User: The target is a Fido domain-containing protein from Fusobacterium.

Target sequence: MDYQLKNSNSDGEKLKIILEYHIKFERIHPFSDGNGRTGRLIMLALMLENNLTPFVITVENKAKYMDILRNQDIESFVGLVEPLMEEEKKRIIAFKKLSNLQI

Starting minibinder: SNAFEIAFKRASEGNQEALYMYLRLLKYFDPENAEAIDRLRELSEKPKVPERIRAELREILEAVDAGKITAKEAIERTASFAERLANQ

Co-folded model of the target and the binder:
């Protein structure tokens, strides 16, 4: 995985590699901590290291996320995650703006 | 490596995406609260962390030090503050 990330040049390629790794991780260690927190934290770290906007799986998306893992459906995973990343970018923009306002 | 450490390091270096995610997710990174207060205290002293964030952390930490709130309450207040700034 680290070699694939070093050789990838686009955010889309990096995202797909990270999401594929997450699918494989959860297949080998299916929710080893009981709710999949470990795998999702690893995914968060990889996204931060690769300058990708992190995301959170919401309650409303949990069922689709679980189907994606069960079916190992990387294309649906990308399709789920990209809108979530866009929403998080909006939250981060607001956070940056308001965190820098007056003391 | 540890996702908790990566997020903290990036937040300390001024990465505001990492800062937001760290503050939002702190209770999930450290569910026992063992390191969380020490980490918030470190962030409150990092010059690359925005002053508005550092000032809020100092107020929360003063309340902890005075015994007015628990560590758990401080973590929850920190996450709520970050979420309020993020949700317009």
């Amino acid at each position: 995985m680290d070699y694939q990330l070093k050789n990838s040049n686009s955010d889309g390629e990096k995202l797909k590699i990270i999401l594929e790794y997450h699918i494989k991780f959860e297949r080998i260690h299916p929710f080893s901590d009981g709710n999949g927190r470990t795998g999702r934290l690893i995914m968060l770290a990889l996204m931060l290291e690769n300058n990708l906007t992190p995301f959170v799986i919401t309650v409303e998306n949990k069922a689709k996320y679980m189907d994606i893992l069960r079916n190992q459906d990387i294309e649906s995973f990308v399709g789920l995650v990209e809108p979530l990343m866009e929403e998080e970018k909006k939250r981060i923009i607001a956070f940056k703006k308001l965190s820098n306002l007056q003391i | 490596s540890n996702a908790f450490e990566i997020a903290f390091k990036r937040a300390s270096e001024g990465n505001q995406e990492a800062l937001y995610m760290y503050l939002r997710l702190l209770k999930y990174f450290d569910p026992e609260n063992a390191e969380a207060i020490d980490r918030l205290r470190e962030l409150s002293e990092k010059p690359k962390v925005p002053e508005r964030i550092r000032a809020e952390l100092r107020e929360i930490l003063e309340a902890v030090d005075a015994g007015k709130i628990t560590a758990k309450e401080a973590i929850e207040r920190t996450a709520s503050f970050a979420e309020r700034l993020a949700n317009q």

All structures and binding effects here are computed predictions, not laboratory measurements.

Is the binder mutant isoleucine 6 to valine an improvement over the reference, our starting design?

Advisor: No, it is predicted to be on par. The binder's Ile6 rests against target Glu49, which the shorter valine only grazes, so that contact seems to matter little. The reference stays.

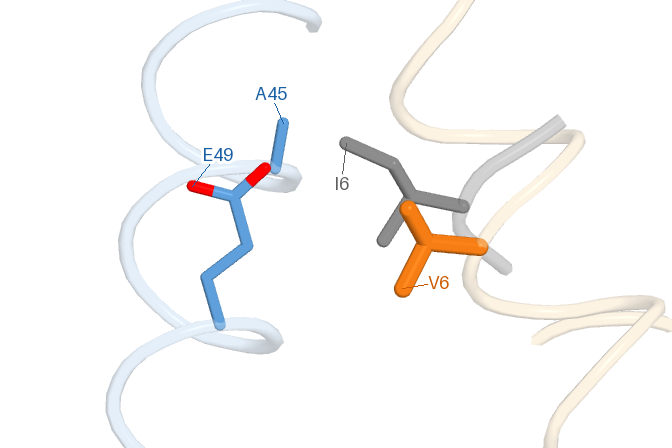
Isoleucine 6 to valine near target Ala45 and Glu49, with the old side chain gray, the new one orange and target residues blue. Each close-up shows one of several predicted models, with close polar atoms joined by dashes; the text goes by what most predictions agree on, which may be fewer bonds.

User: What is the expected outcome of glutamate 17 to valine, tyrosine 20 to arginine and glutamine 88 to methionine?

Advisor: Probably much diminished binding, with no reliable placement on the target. In the reference, Glu17 hydrogen-bonds to target Thr53, Tyr20 covers target Ile92 and Phe95, and Gln88 skims target Ala94 and Leu98. Arginine may suit that hydrophobic patch poorly, but the replacements are not tested separately.

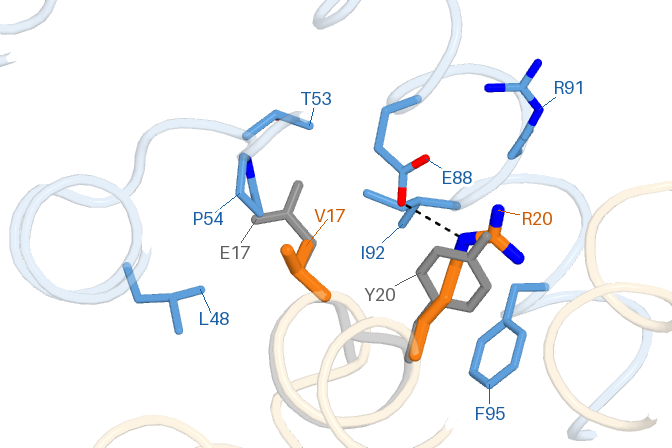
Tyrosine 20 to arginine and glutamate 17 to valine, near target Thr53, Ile92 and Phe95.

User: Do arginine 10 to glutamine, arginine 52 to glutamate and leucine 85 to isoleucine give the target a stronger partner?

Advisor: No, a far weaker one is predicted, without a dependable binding position. The reference's Arg10 touches target Leu48, its Arg52 hydrogen-bonds to the backbone of target Leu98, and its Leu85 lies against target Phe95, Leu98 and Ser99. Glutamate cannot donate that hydrogen bond, which may contribute.

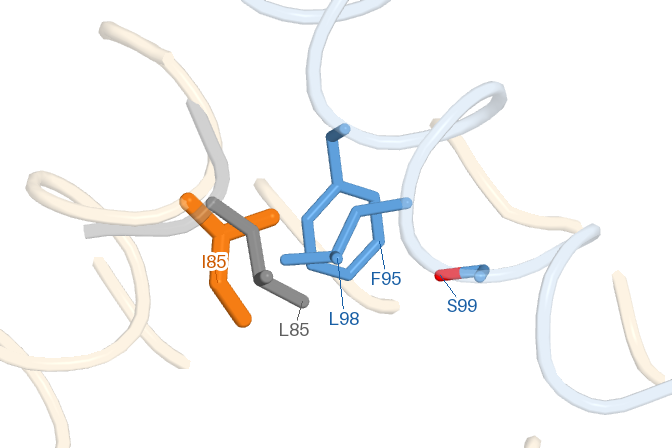
Leucine 85 to isoleucine beside target Phe95, Leu98 and Ser99.

User: Is asparagine 87 to glutamine worth pursuing?

Advisor: Not for binding, which is predicted to be unchanged. Binder Asn87 merely brushes target Arg91 and glutamine makes no lasting contact, suggesting a peripheral position.

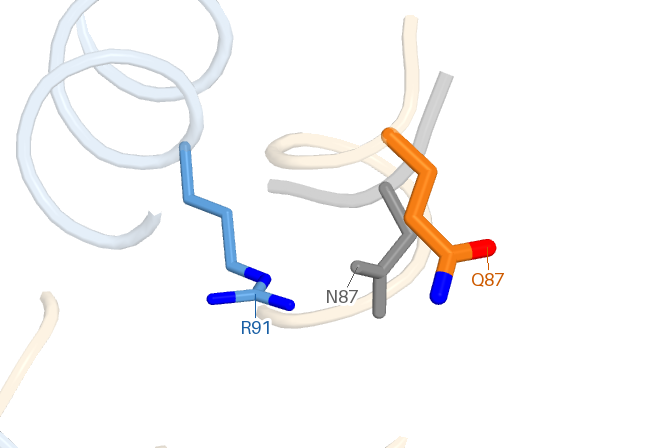
Asparagine 87 to glutamine near target Arg91.

User: Does alanine 86 to valine improve on the reference?

Advisor: No, it is a predicted step backward. Ala86, in the binder's fifth helix, sits against target Arg91, while valine also reaches target Ala94 and Phe95. The branched side chain may crowd a spot better suited to a methyl group.

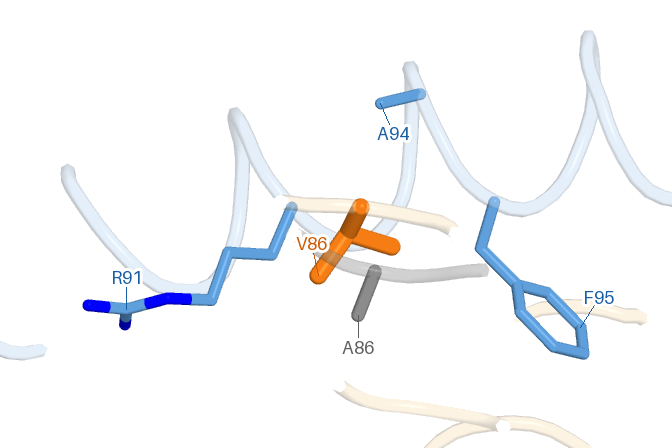
Alanine 86 to valine against target Arg91, Ala94 and Phe95.

User: What should we expect from methionine 21 to glutamine, arginine 52 to lysine and alanine 86 to leucine?

Advisor: Probably far poorer binding, and the modelled arrangement is uncertain. The mutant puts a polar group where Met21 meets target Pro54 and Glu88, alters the hydrogen-bond donor to target Leu98, and enlarges binder position 86. Any of these could be responsible.

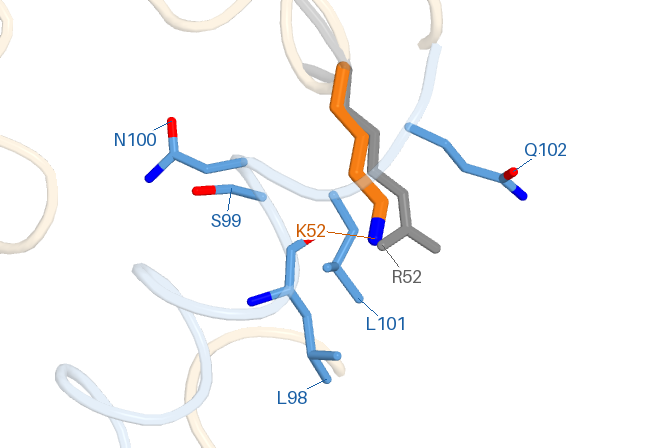
Arginine 52 to lysine near target Leu98, Ser99 and Asn100, with the mutant overlaid on the earlier design's pose.

User: Would alanine 18 to isoleucine, phenylalanine 29 to leucine and glutamate 51 to proline make a stronger partner?

Advisor: No, a weaker one is expected, with no trustworthy docking position. Of the original residues, only Phe29 steadily touches the target, at Leu41 and Leu44. Losing its ring could hurt, as could adding bulk at 18 or putting proline in the binder's fourth helix.

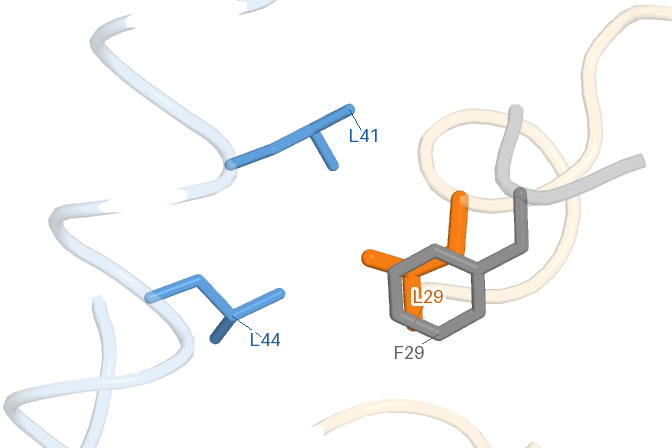
Phenylalanine 29 to leucine beside target Leu41 and Leu44.

User: Is the mutant with proline 50 to alanine, glutamate 51 to aspartate and alanine 86 to leucine worth pursuing?

Advisor: No, it is predicted to bind far worse and lacks a credible placement. The reference's loop residue Pro50 leans on target Ser99, while its Glu51 has no regular contact. Crowding at binder position 86 would again fit, although the other replacements may share the blame.

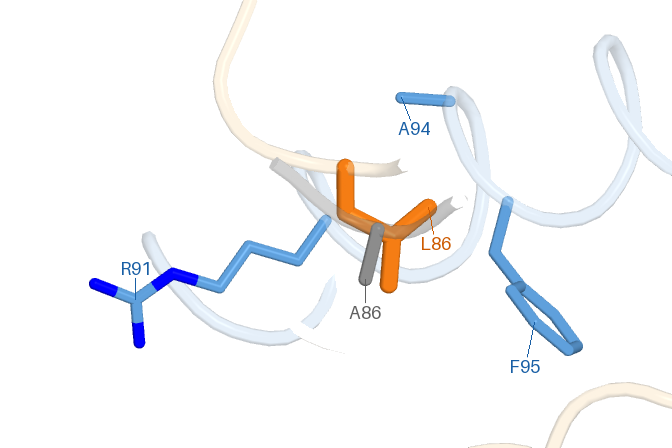
Alanine 86 to leucine near target Arg91, Ala94 and Phe95.

User: Is serine 1 to methionine an improvement?

Advisor: Yes, a predicted improvement, and it becomes the reference. Neither residue consistently touches the target, and binder Phe29 even loses target Leu44, so the contacts do not explain the gain.

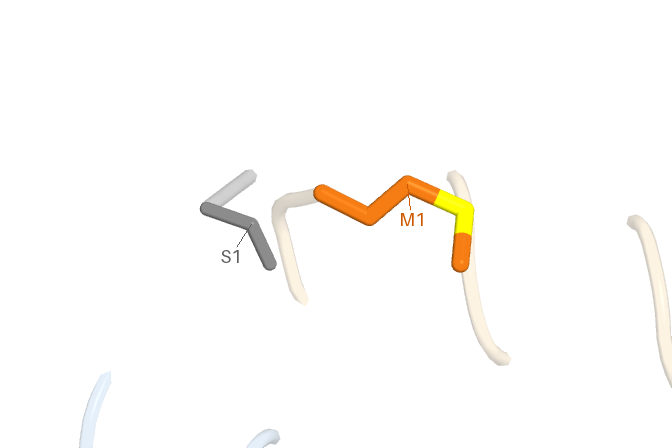
Serine 1 to methionine, with no target residue close enough to draw.

User: What is the expected outcome of glutamate 17 to threonine?

Advisor: Probably improved binding, so this is carried forward too. Glu17, in the binder's second helix, hydrogen-bonds to target Thr53 and touches target Ile92. Threonine gives up the bond but nestles against target Pro54 and Ile92.

Binder Ala18 gains target Leu48, and binder Met21 and Phe29 gain target Leu44, while the binder's Ala3 and Ile6 shed some contacts. A smaller, uncharged residue may let the second helix settle onto this hydrophobic surface.

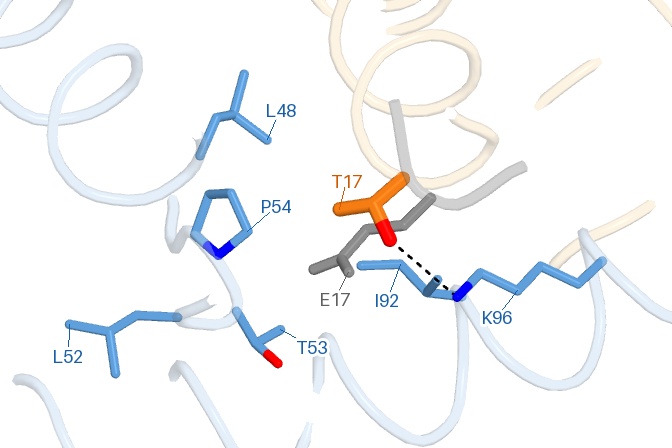
Glutamate 17 to threonine near target Thr53, Pro54 and Ile92.

User: Does alanine 18 to valine give the target a stronger partner?

Advisor: No, a much weaker one is predicted. Both residues touch target Leu48, but with valine, binder Thr17 loses target Pro54 and binder Met21 loses target Leu44, which binder Leu25 picks up. The bulk may shift the helix, consistent with the poorer mutant containing isoleucine here.

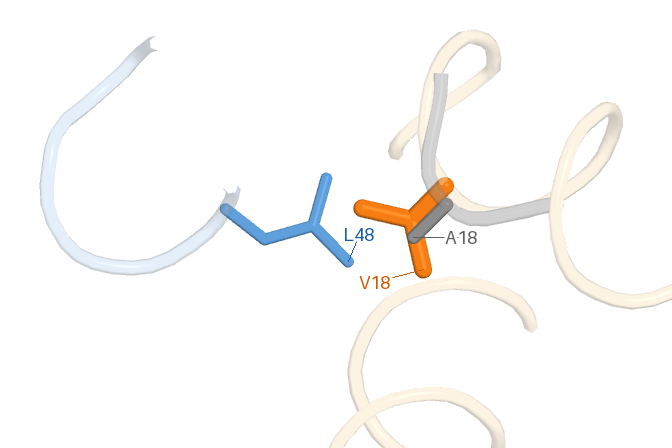
Alanine 18 to valine against target Leu48.

User: Are isoleucine 6 to valine, tyrosine 28 to threonine and glutamate 51 to lysine worth pursuing together?

Advisor: Yes, predicted binding is better, and this mutant becomes the reference. Thr28 settles against target Arg37 and Leu41, which tyrosine hardly reaches. Val6 keeps isoleucine's contacts with target Ala45 and Glu49, and binder position 51 stays off the interface. A better fit at 28 is plausible, but no mutant isolates it.

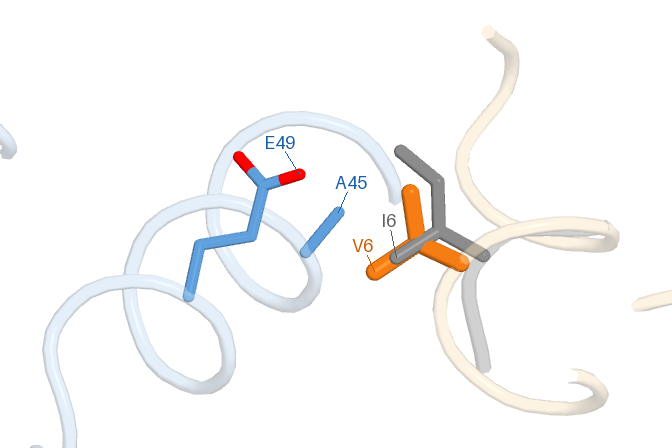
Isoleucine 6 to valine beside target Ala45 and Glu49.

User: Is glutamate 59 to lysine an improvement?

Advisor: No, it comes out on par in the prediction. Neither side chain engages the target, which may be why the charge reversal is tolerated. Binder Arg10 loses target Leu48 without evident cost.

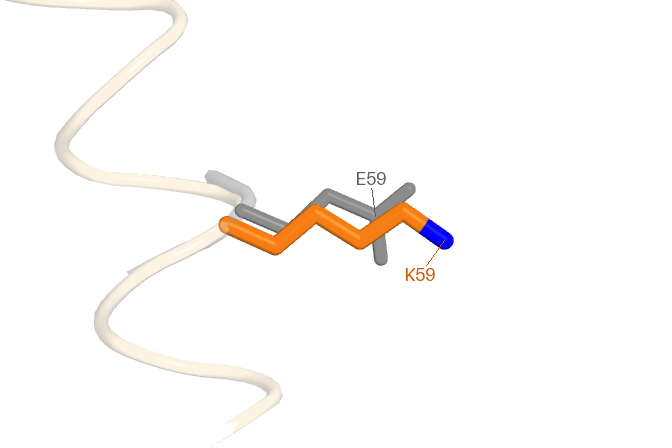
Glutamate 59 to lysine, with no target residue near enough to show.

User: What is expected from lysine 46 to asparagine?

Advisor: Probably diminished binding. This binder loop position has no steady target contact with either residue, yet binder Arg10 loses target Leu48 and Glu49, and binder Thr28 loses target Arg37. The effect seems indirect, and its cause is unclear.

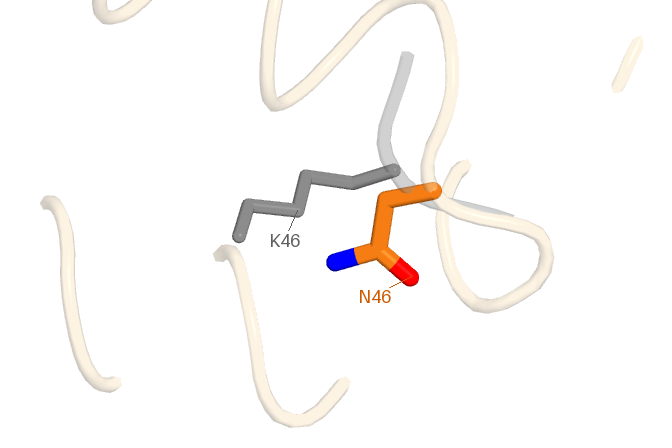
Lysine 46 to asparagine, with no target residue within drawing range.

User: Does leucine 25 to phenylalanine make a stronger partner?

Advisor: No, a far weaker one is predicted. Both side chains meet target Val56, but binder Thr28 loses target Leu41 and binder Arg10 loses target Glu49. The rigid ring may be too large, displacing the binder's second helix.

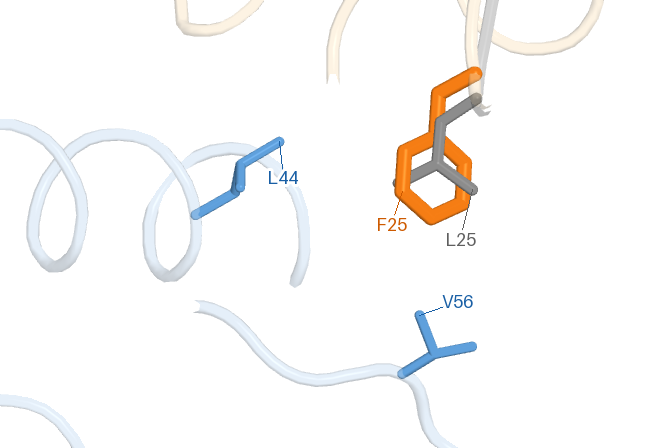
Leucine 25 to phenylalanine near target Leu44 and Val56.

User: Is arginine 10 to glutamine worth pursuing on its own?

Advisor: Not for binding, where no change is predicted. Arginine lies along target Leu48 and Glu49, glutamine only skims them, and binder Arg24 gains target Val56. The charge at 10 seems dispensable, hinting that the earlier triple mutant containing this replacement suffers at 52 or 85.

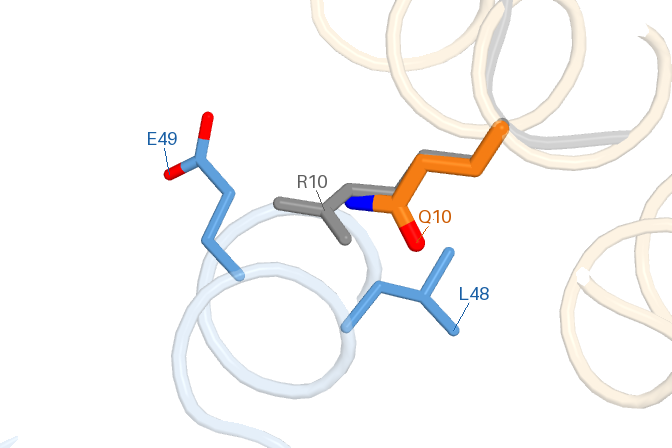
Arginine 10 to glutamine beside target Leu48 and Glu49.

User: Do valine 6 to alanine, tyrosine 20 to asparagine and leucine 85 to alanine improve on the reference?

Advisor: No, they are a large predicted step backward. Ala6 loses target Ala45 and Glu49, and Ala85 keeps target Phe95 but loses Leu98 and Ser99. Asn20 still meets target Ile92 and Phe95, with a smaller, more polar side chain. Binder Gln16 also loses its hydrogen bond to target Asn100. Reduced hydrophobic coverage is a likely cause, though no single replacement can be blamed.

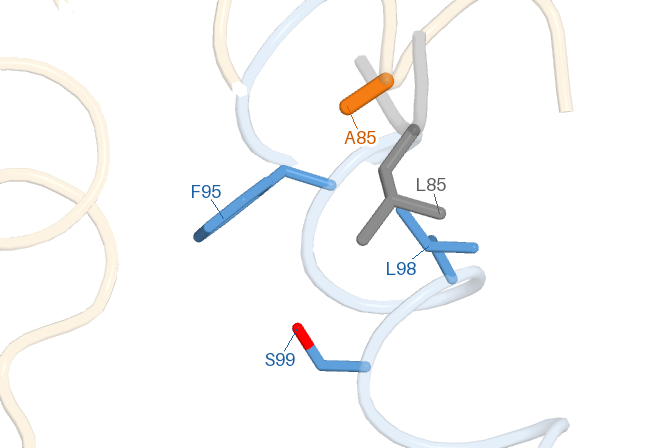
Leucine 85 to alanine near target Phe95, Leu98 and Ser99.

User: Which design is best overall, and what does this target want?

Advisor: The best combines serine 1 to methionine, isoleucine 6 to valine, glutamate 17 to threonine, tyrosine 28 to threonine and glutamate 51 to lysine. It is predicted to bind far better than the start, with a confidently modelled interface.

Final sequence: MNAFEVAFKRASEGNQTALYMYLRLLKTFDPENAEAIDRLRELSEKPKVPKRIRAELREILEAVDAGKITAKEAIERTASFAERLANQ

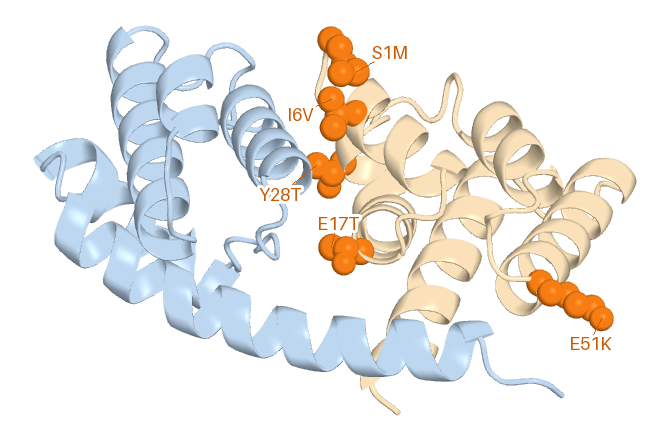
The final complex, with the target pale blue, the binder pale orange and side chains differing from the start as orange spheres.

The predictions favor a close fit over two largely hydrophobic target surfaces. Around target Ile92, Phe95 and Leu98, they favor keeping bulky side chains at binder Leu19, Tyr20, Ile53 and Leu85. Across target Leu41, Leu44, Leu48, Pro54 and Val56, they favor compact Thr17, Ala18 and possibly Thr28, alongside hydrophobic Met21, Leu25 and Phe29.

Polar contacts border these surfaces: binder Arg24 forms a salt bridge with target Glu88, binder Gln16 hydrogen-bonds to target Ser99 and Asn100, and binder Arg52 to the backbone of target Leu98. None of these binder residues is tested alone.

The predictions disfavor enlarging binder Ala18, Leu25 or Ala86, or replacing Lys46 with asparagine, while binder positions 10, 59 and 87 tolerate the replacements tried.